The starting design was a 76-residue minibinder that lay across a mostly helical surface of its target, the nucleoid-associated protein GX702_12770 from the Terrabacteria group. Binding was never measured; all structures and outcomes here are computational predictions.

Target sequence: MGSKGKRRFKAPKGPGGNMMRQLEELQNQMAQAQSSLEEETVTVSVGGGAITVVMSGTQELKSIKIQPEVVDPEDVEMLQDLIVAAIKEAQNKSQELAASKLGPLAGGIDIPGLF

Starting design: SKKKEVLKELLINPNLLGFKKLKITLEVLDGKATIKVEIEVDDDDEEKSEKIRERKKIVIEIGEKLLEIYEELRNQ

A binder loop laid Leu10 and Ile12 against target Met30, Leu16 against Gln34, Leu37 and Thr58, and Leu17 against Ala98, Ala99 and Leu102, while its backbone hydrogen-bonded to target glutamines. The binder's helix began with polar contacts from Lys51 and Arg55 to target Glu96 and Gln95, then presented a hydrophobic face reaching to target Met19. Each step modified the best design so far, termed the template.

## Step 1: Lys65Ile

As far as predicted binding went, Lys65Ile was strongly detrimental. The lysine had only grazed target Leu105, Ala106 and Ile109, yet the variant could not be placed reliably on the target. Such light contacts did not explain so large a loss.

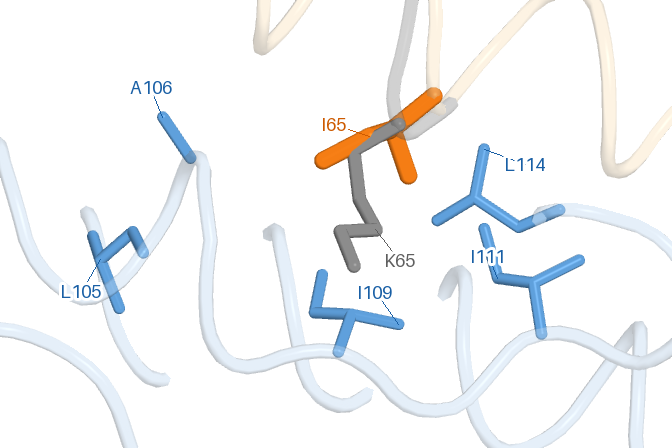
Lys65Ile near target Leu105, Ala106 and Ile109, with the old side chain gray, the new one orange and target residues blue. These views use one predicted model apiece and draw its polar contacts as dashes; the text counts only contacts that most of the models share.

## Step 2: Arg74Leu

Per the model, Arg74Leu probably impaired recognition of the target. Arginine had brushed target Met19, whereas leucine made no persistent contact. Binder Lys8 gained packing against target Gln27, but Leu11 lost its backbone hydrogen bond to that residue and Leu10 left target Leu26, suggesting an indirect cost.

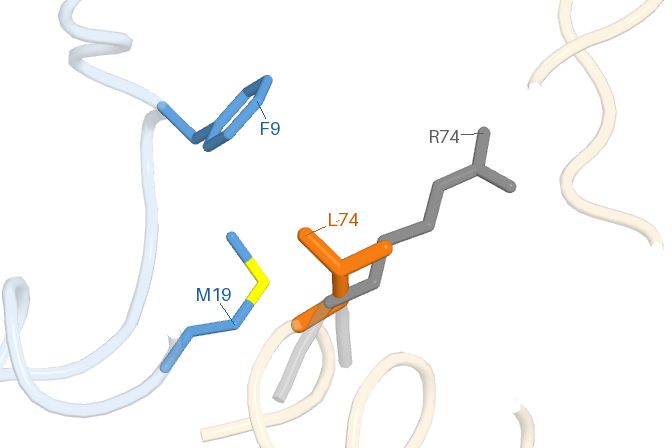
Arg74Leu with target Phe9 and Met19.

## Step 3: Leu11Ile

In terms of computed binding, Leu11Ile was neither a clear gain nor a clear loss, and the template was retained. Isoleucine kept the packing on target Gln27 and the hydrogen bonds to Gln27 and Gln34. These bonds came from the backbone, which probably explained the tolerance.

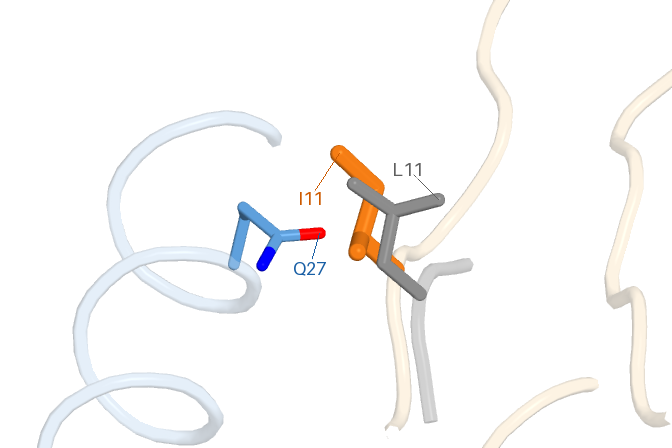
Leu11Ile beside target Gln27.

## Step 4: Leu16Gln, Ile62Asn and Leu73Asp

With Leu16Gln, Ile62Asn and Leu73Asp present, the binder's hold was expected to loosen sharply. The original side chains had covered separate patches, around target Leu37, Met30 and Met19 respectively. Making them all polar left no dependable binding mode, presumably through lost hydrophobic packing, although their individual shares were unresolved.

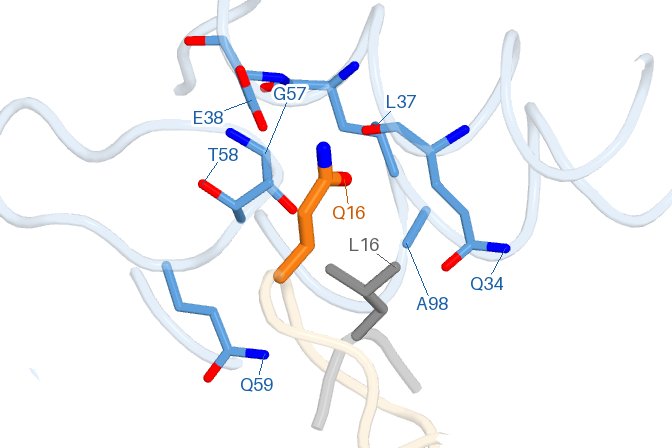
Leu16Gln, overlaid on the template's pose, near target Gln34, Leu37 and Thr58.

## Step 5: Leu16Asn

For predicted binding, Leu16Asn alone was highly detrimental. Leucine had rested against target Gln34, Leu37 and Thr58; with asparagine, the binder's placement became uncertain. A shorter, polar side chain probably could neither fill this site nor repay the cost of shedding its water.

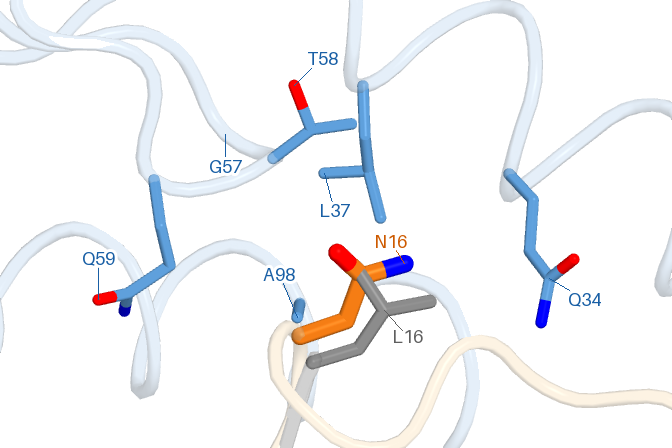
Leu16Asn among target Gln34, Leu37 and Thr58.

## Step 6: Lys48Arg, Lys51Gln and Leu66Met

According to the model, Lys48Arg, Lys51Gln and Leu66Met together probably enhanced recognition, and the variant became the template. Position 48 remained without a stable contact. Gln51 gave up the salt bridge to target Glu96, and Met66 packed against target Leu23 but no longer Leu26. These changes offered no evident reason for the gain, and no single substitution could be credited.

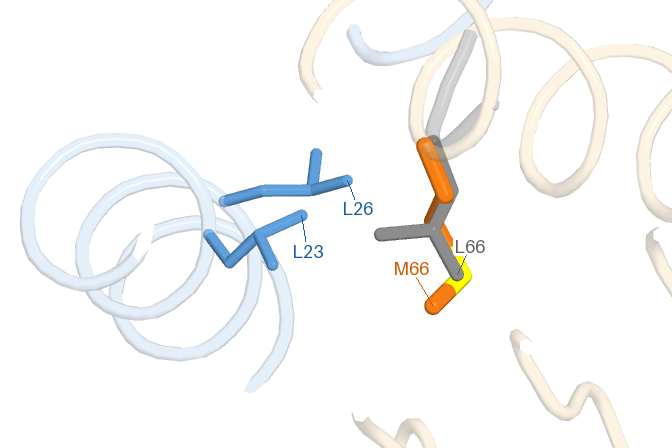
Leu66Met beside target Leu23 and Leu26.

## Step 7: Glu9Ile, Lys65Phe and Met66Val

In terms of modelled binding, Glu9Ile, Lys65Phe and Met66Val were a large setback from the template. Ile9 only skimmed the target. Phe65 packed against target Leu26, Ile109 and Ile111, but lacked the hydrogen bond that the template's lysine made to the Ile109 backbone. Val66 scarcely reached target Leu23, and binder Lys8 lost its contacts with target Leu23 and Glu24. The added aromatic packing apparently could not compensate.

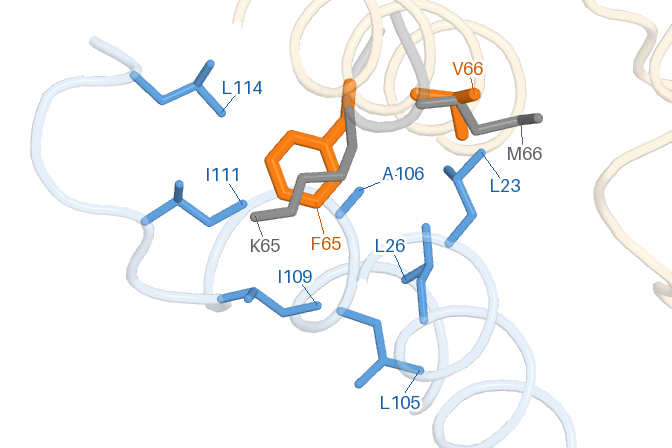
Lys65Phe and Met66Val with target Leu23, Leu26, Ile109 and Ile111.

## Step 8: Lys8Asn, Leu17Glu and Glu68Arg

Once Lys8Asn, Leu17Glu and Glu68Arg were introduced, the binder's predicted hold loosened greatly. In the template, Lys8 had paired with target Glu24, Leu17 had covered target Ala98, Ala99 and Leu102, and Glu68 had leaned on target Ile111. No reliable complex emerged. A carboxylate facing the nonpolar patch was a plausible cause, though it was not tested alone.

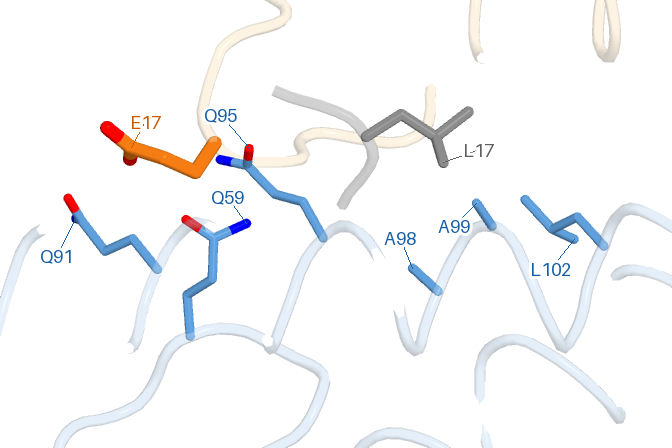
Leu17Glu, overlaid on the template's pose, near target Ala98, Ala99 and Leu102.

## Step 9: Leu16Glu

As far as computed binding went, Leu16Glu was severely detrimental. Leucine's packing against target Gln34, Leu37 and Thr58 gave way to an undefined binding mode. Together with the asparagine result, this suggested a need for nonpolar bulk that neither a neutral amide nor an acid could meet.

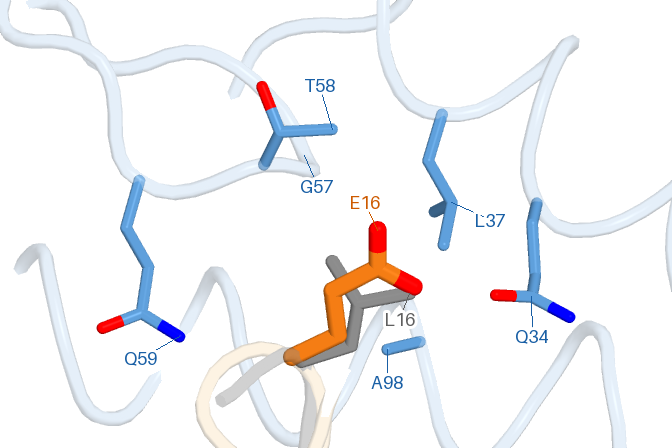
Leu16Glu, superposed on the template's pose, with target Gln34, Leu37 and Thr58.

## Step 10: Arg48His

Per the model, Arg48His probably enhanced recognition, and it was carried into the template. Where arginine had found no lasting partner, histidine hydrogen-bonded to target Glu89 and packed against Asn92. Its compact, less flexible ring may have suited this polar edge. Farther away, binder Leu7 gained contact with target Met19 and Met20. The improvement came despite binder Glu47 approaching the like-charged target Glu89.

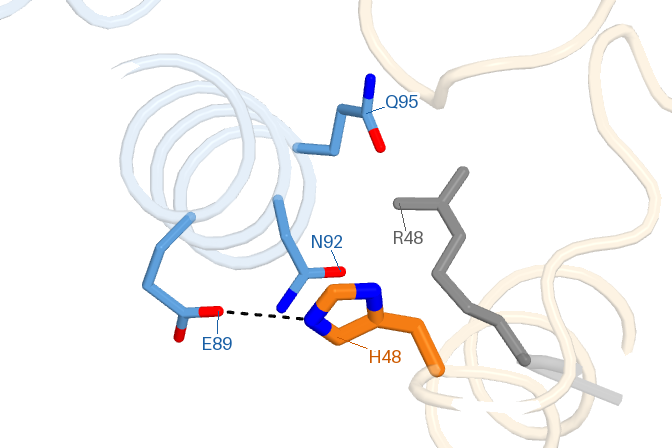
Arg48His with target Glu89, Asn92 and Gln95.

## Step 11: Leu10Val, Leu11Thr and Met66Leu

In predicted binding, the variant with Leu10Val, Leu11Thr and Met66Leu fell far behind the template. Leu10 had spanned target Leu26, Gln27 and Met30, but valine reached only Met30. Thr11 lost the backbone hydrogen bonds, and residue 66 shifted from target Leu23 to Leu26. Since the starting design had accommodated Leu66, the shortened loop side chains were the likelier cause.

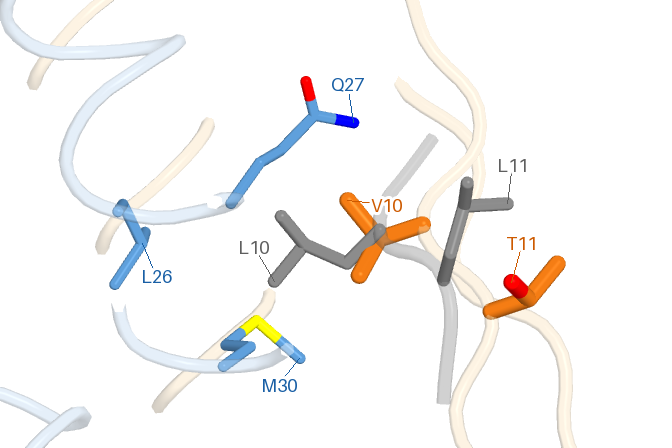
Leu10Val and Leu11Thr beside target Leu26, Gln27 and Met30.

## Step 12: Glu5Val, Gln51Arg and Arg55Glu

With Glu5Val, Gln51Arg and Arg55Glu in place, the binder's grip was expected to weaken markedly. Position 5 lost only a marginal contact, and Arg51 hydrogen-bonded to target Asn92 and Gln95. Arg55 had bonded to both and formed a salt bridge with target Glu96, whereas Glu55 hardly met the surface. Charge reversal near Glu96 may have dominated, although it was not isolated.

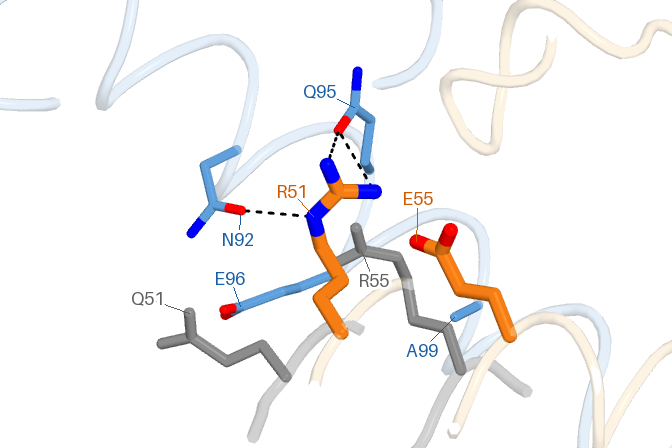
Arg55Glu and Gln51Arg with target Asn92, Gln95 and Glu96.

## Step 13: Leu11Tyr, His48Tyr and Gln76Met

For modelled binding, Leu11Tyr, His48Tyr and Gln76Met were roughly neutral and were not adopted. Tyr48 preserved histidine's contacts with target Glu89 and Asn92 and added packing on Lys88. Tyr11 kept only the backbone bond to target Gln34, and Met76 lacked glutamine's bond to target Asn18. Gains and losses may have cancelled.

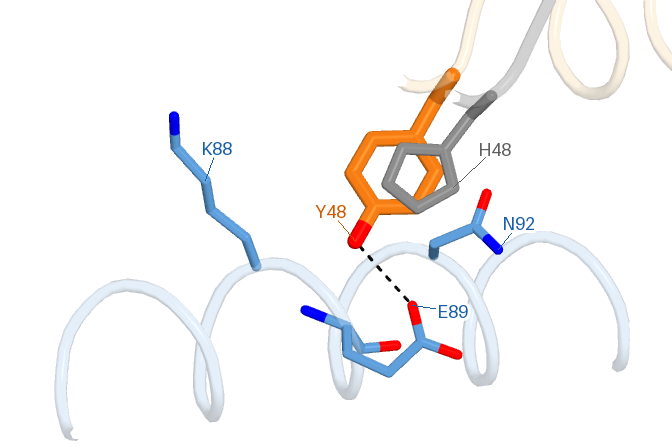
His48Tyr near target Lys88, Glu89 and Asn92.

## Step 14: Glu5Pro, Leu11Met and Leu17Phe

The model indicated that Glu5Pro, Leu11Met and Leu17Phe probably impaired recognition. Phe17 retained target Ala99 and Leu102 but not Ala98, and Met11 lost its contacts with target Gln27. Pro5 no longer brushed target Arg7 and, lacking a backbone NH, may have disturbed its own strand. Any of these could have contributed.

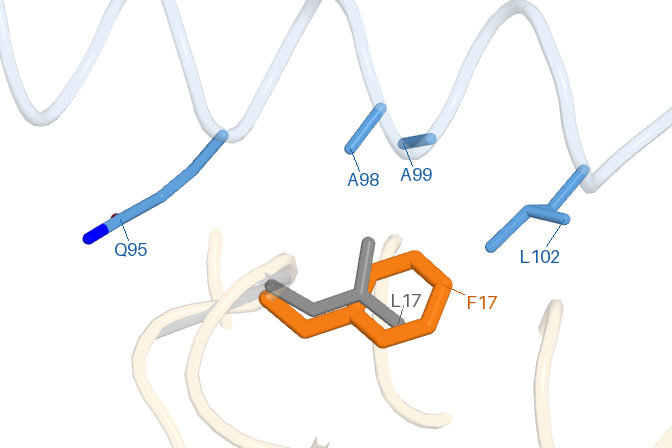
Leu17Phe with target Ala98, Ala99 and Leu102.

## Step 15: Leu7Ala, Gly18Pro and Tyr70His

In terms of computed binding, Leu7Ala, Gly18Pro and Tyr70His were a major step backward. Binder Leu7 and Tyr70 had both rested on target Met19, while Gly18 lay just within reach of target Gln95. The variant had no well-defined placement, perhaps because hydrophobic cover was reduced, because proline constrained the loop, or both.

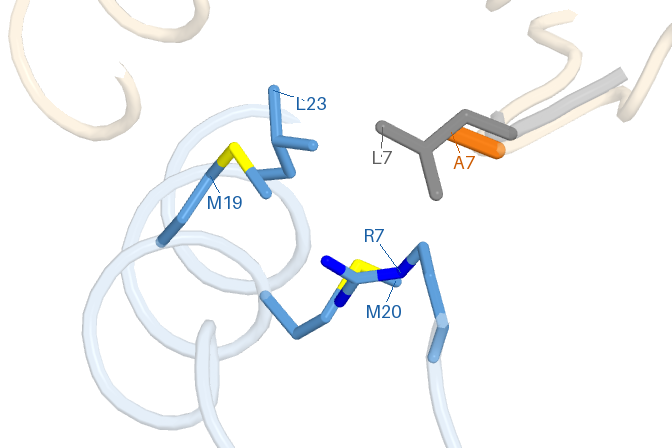
Leu7Ala, overlaid on the template's pose, near target Met19, Met20 and Leu23.

## Step 16: Ile62Thr, Tyr70Phe and Leu73Ser

Given Ile62Thr, Tyr70Phe and Leu73Ser, the binder's hold was predicted to loosen. Phe70 met target Met19 as tyrosine had. Thr62 kept target Met30 but lost Leu102, and Ser73 kept target Met19 but lost Asn18 and Gln22. The smaller, polar replacements therefore seemed the more likely source of the decline.

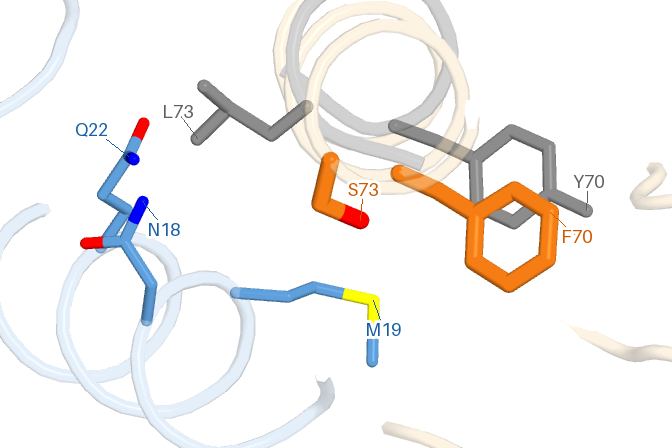
Leu73Ser and Tyr70Phe beside target Asn18, Met19 and Gln22.

## Step 17: Tyr70Leu

As far as predicted binding went, Tyr70Leu was strongly detrimental. Leucine still contacted target Met19, but binder Leu7 disengaged from target Met19 and Met20. Because the phenylalanine variant had suffered less, a large aromatic ring may have helped organize this cluster.

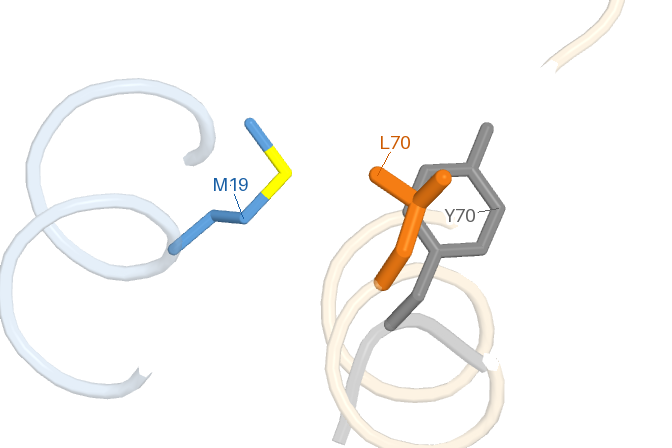
Tyr70Leu beside target Met19.

## Step 18: Leu7Asn

Per the model, Leu7Asn probably impaired recognition. Asparagine made no sustained contact where leucine had covered target Met19 and Met20, consistent with these methionines preferring a nonpolar partner. Binder His48 also lost its contacts with target Glu89 and Asn92.

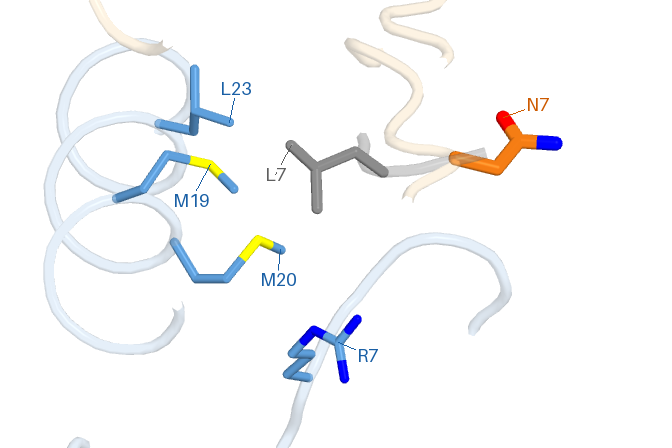
Leu7Asn near target Met19, Met20 and Leu23.

## Step 19: Ile12Asn

In terms of modelled binding, Ile12Asn was a large loss relative to the template. Isoleucine had packed against target Met30, and with asparagine the binder could not be positioned with confidence. This hydrophobic side chain probably helped anchor the loop.

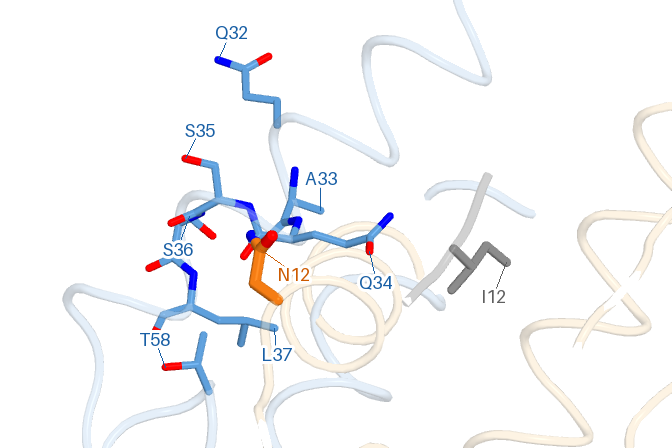
Ile12Asn, superposed on the template's pose, near target Ala33, Gln34, Leu37 and Thr58.

## The resulting design

The best design overall carried Lys51Gln and Leu66Met from step 6, and histidine in place of the original Lys48 from step 10. Its interface was confidently predicted, and it was expected to bind better than the starting design.

Final sequence: SKKKEVLKELLINPNLLGFKKLKITLEVLDGKATIKVEIEVDDDDEEHSEQIRERKKIVIEIGEKMLEIYEELRNQ

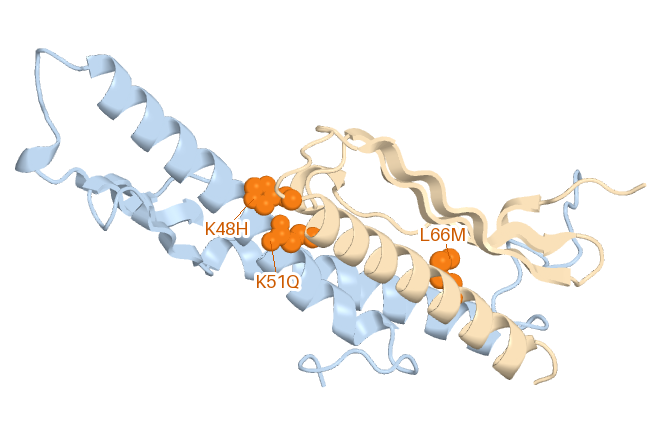
The whole final complex, with the target pale blue, the binder pale orange and side chains that differ from the start as orange spheres.

The predictions favored a hydrophobic binder loop: Leu10 and Ile12 on target Met30, Leu16 beside target Leu37, and Leu17 on the target's Ala98, Ala99 and Leu102 patch. The evidence was most direct at positions 12 and 16, where single polar substitutions were very costly. Position 11 was more permissive, apparently working largely through its backbone. Around target Met19, they favored a nonpolar residue at binder position 7 and a large aromatic at 70, with less direct support for sizable hydrophobic side chains at 62, 66 and 73.

Along the target's polar stretch from Glu89 to Glu96, the predictions favored a hydrogen-bonding ring such as histidine at binder position 48 and, on evidence from a combined step, arginine rather than an acid at 55. They disfavored shrinking the hydrophobic anchors or making them polar, and also disfavored replacing the peripheral Lys65 and Arg74 with branched aliphatic residues, however light their contacts appeared.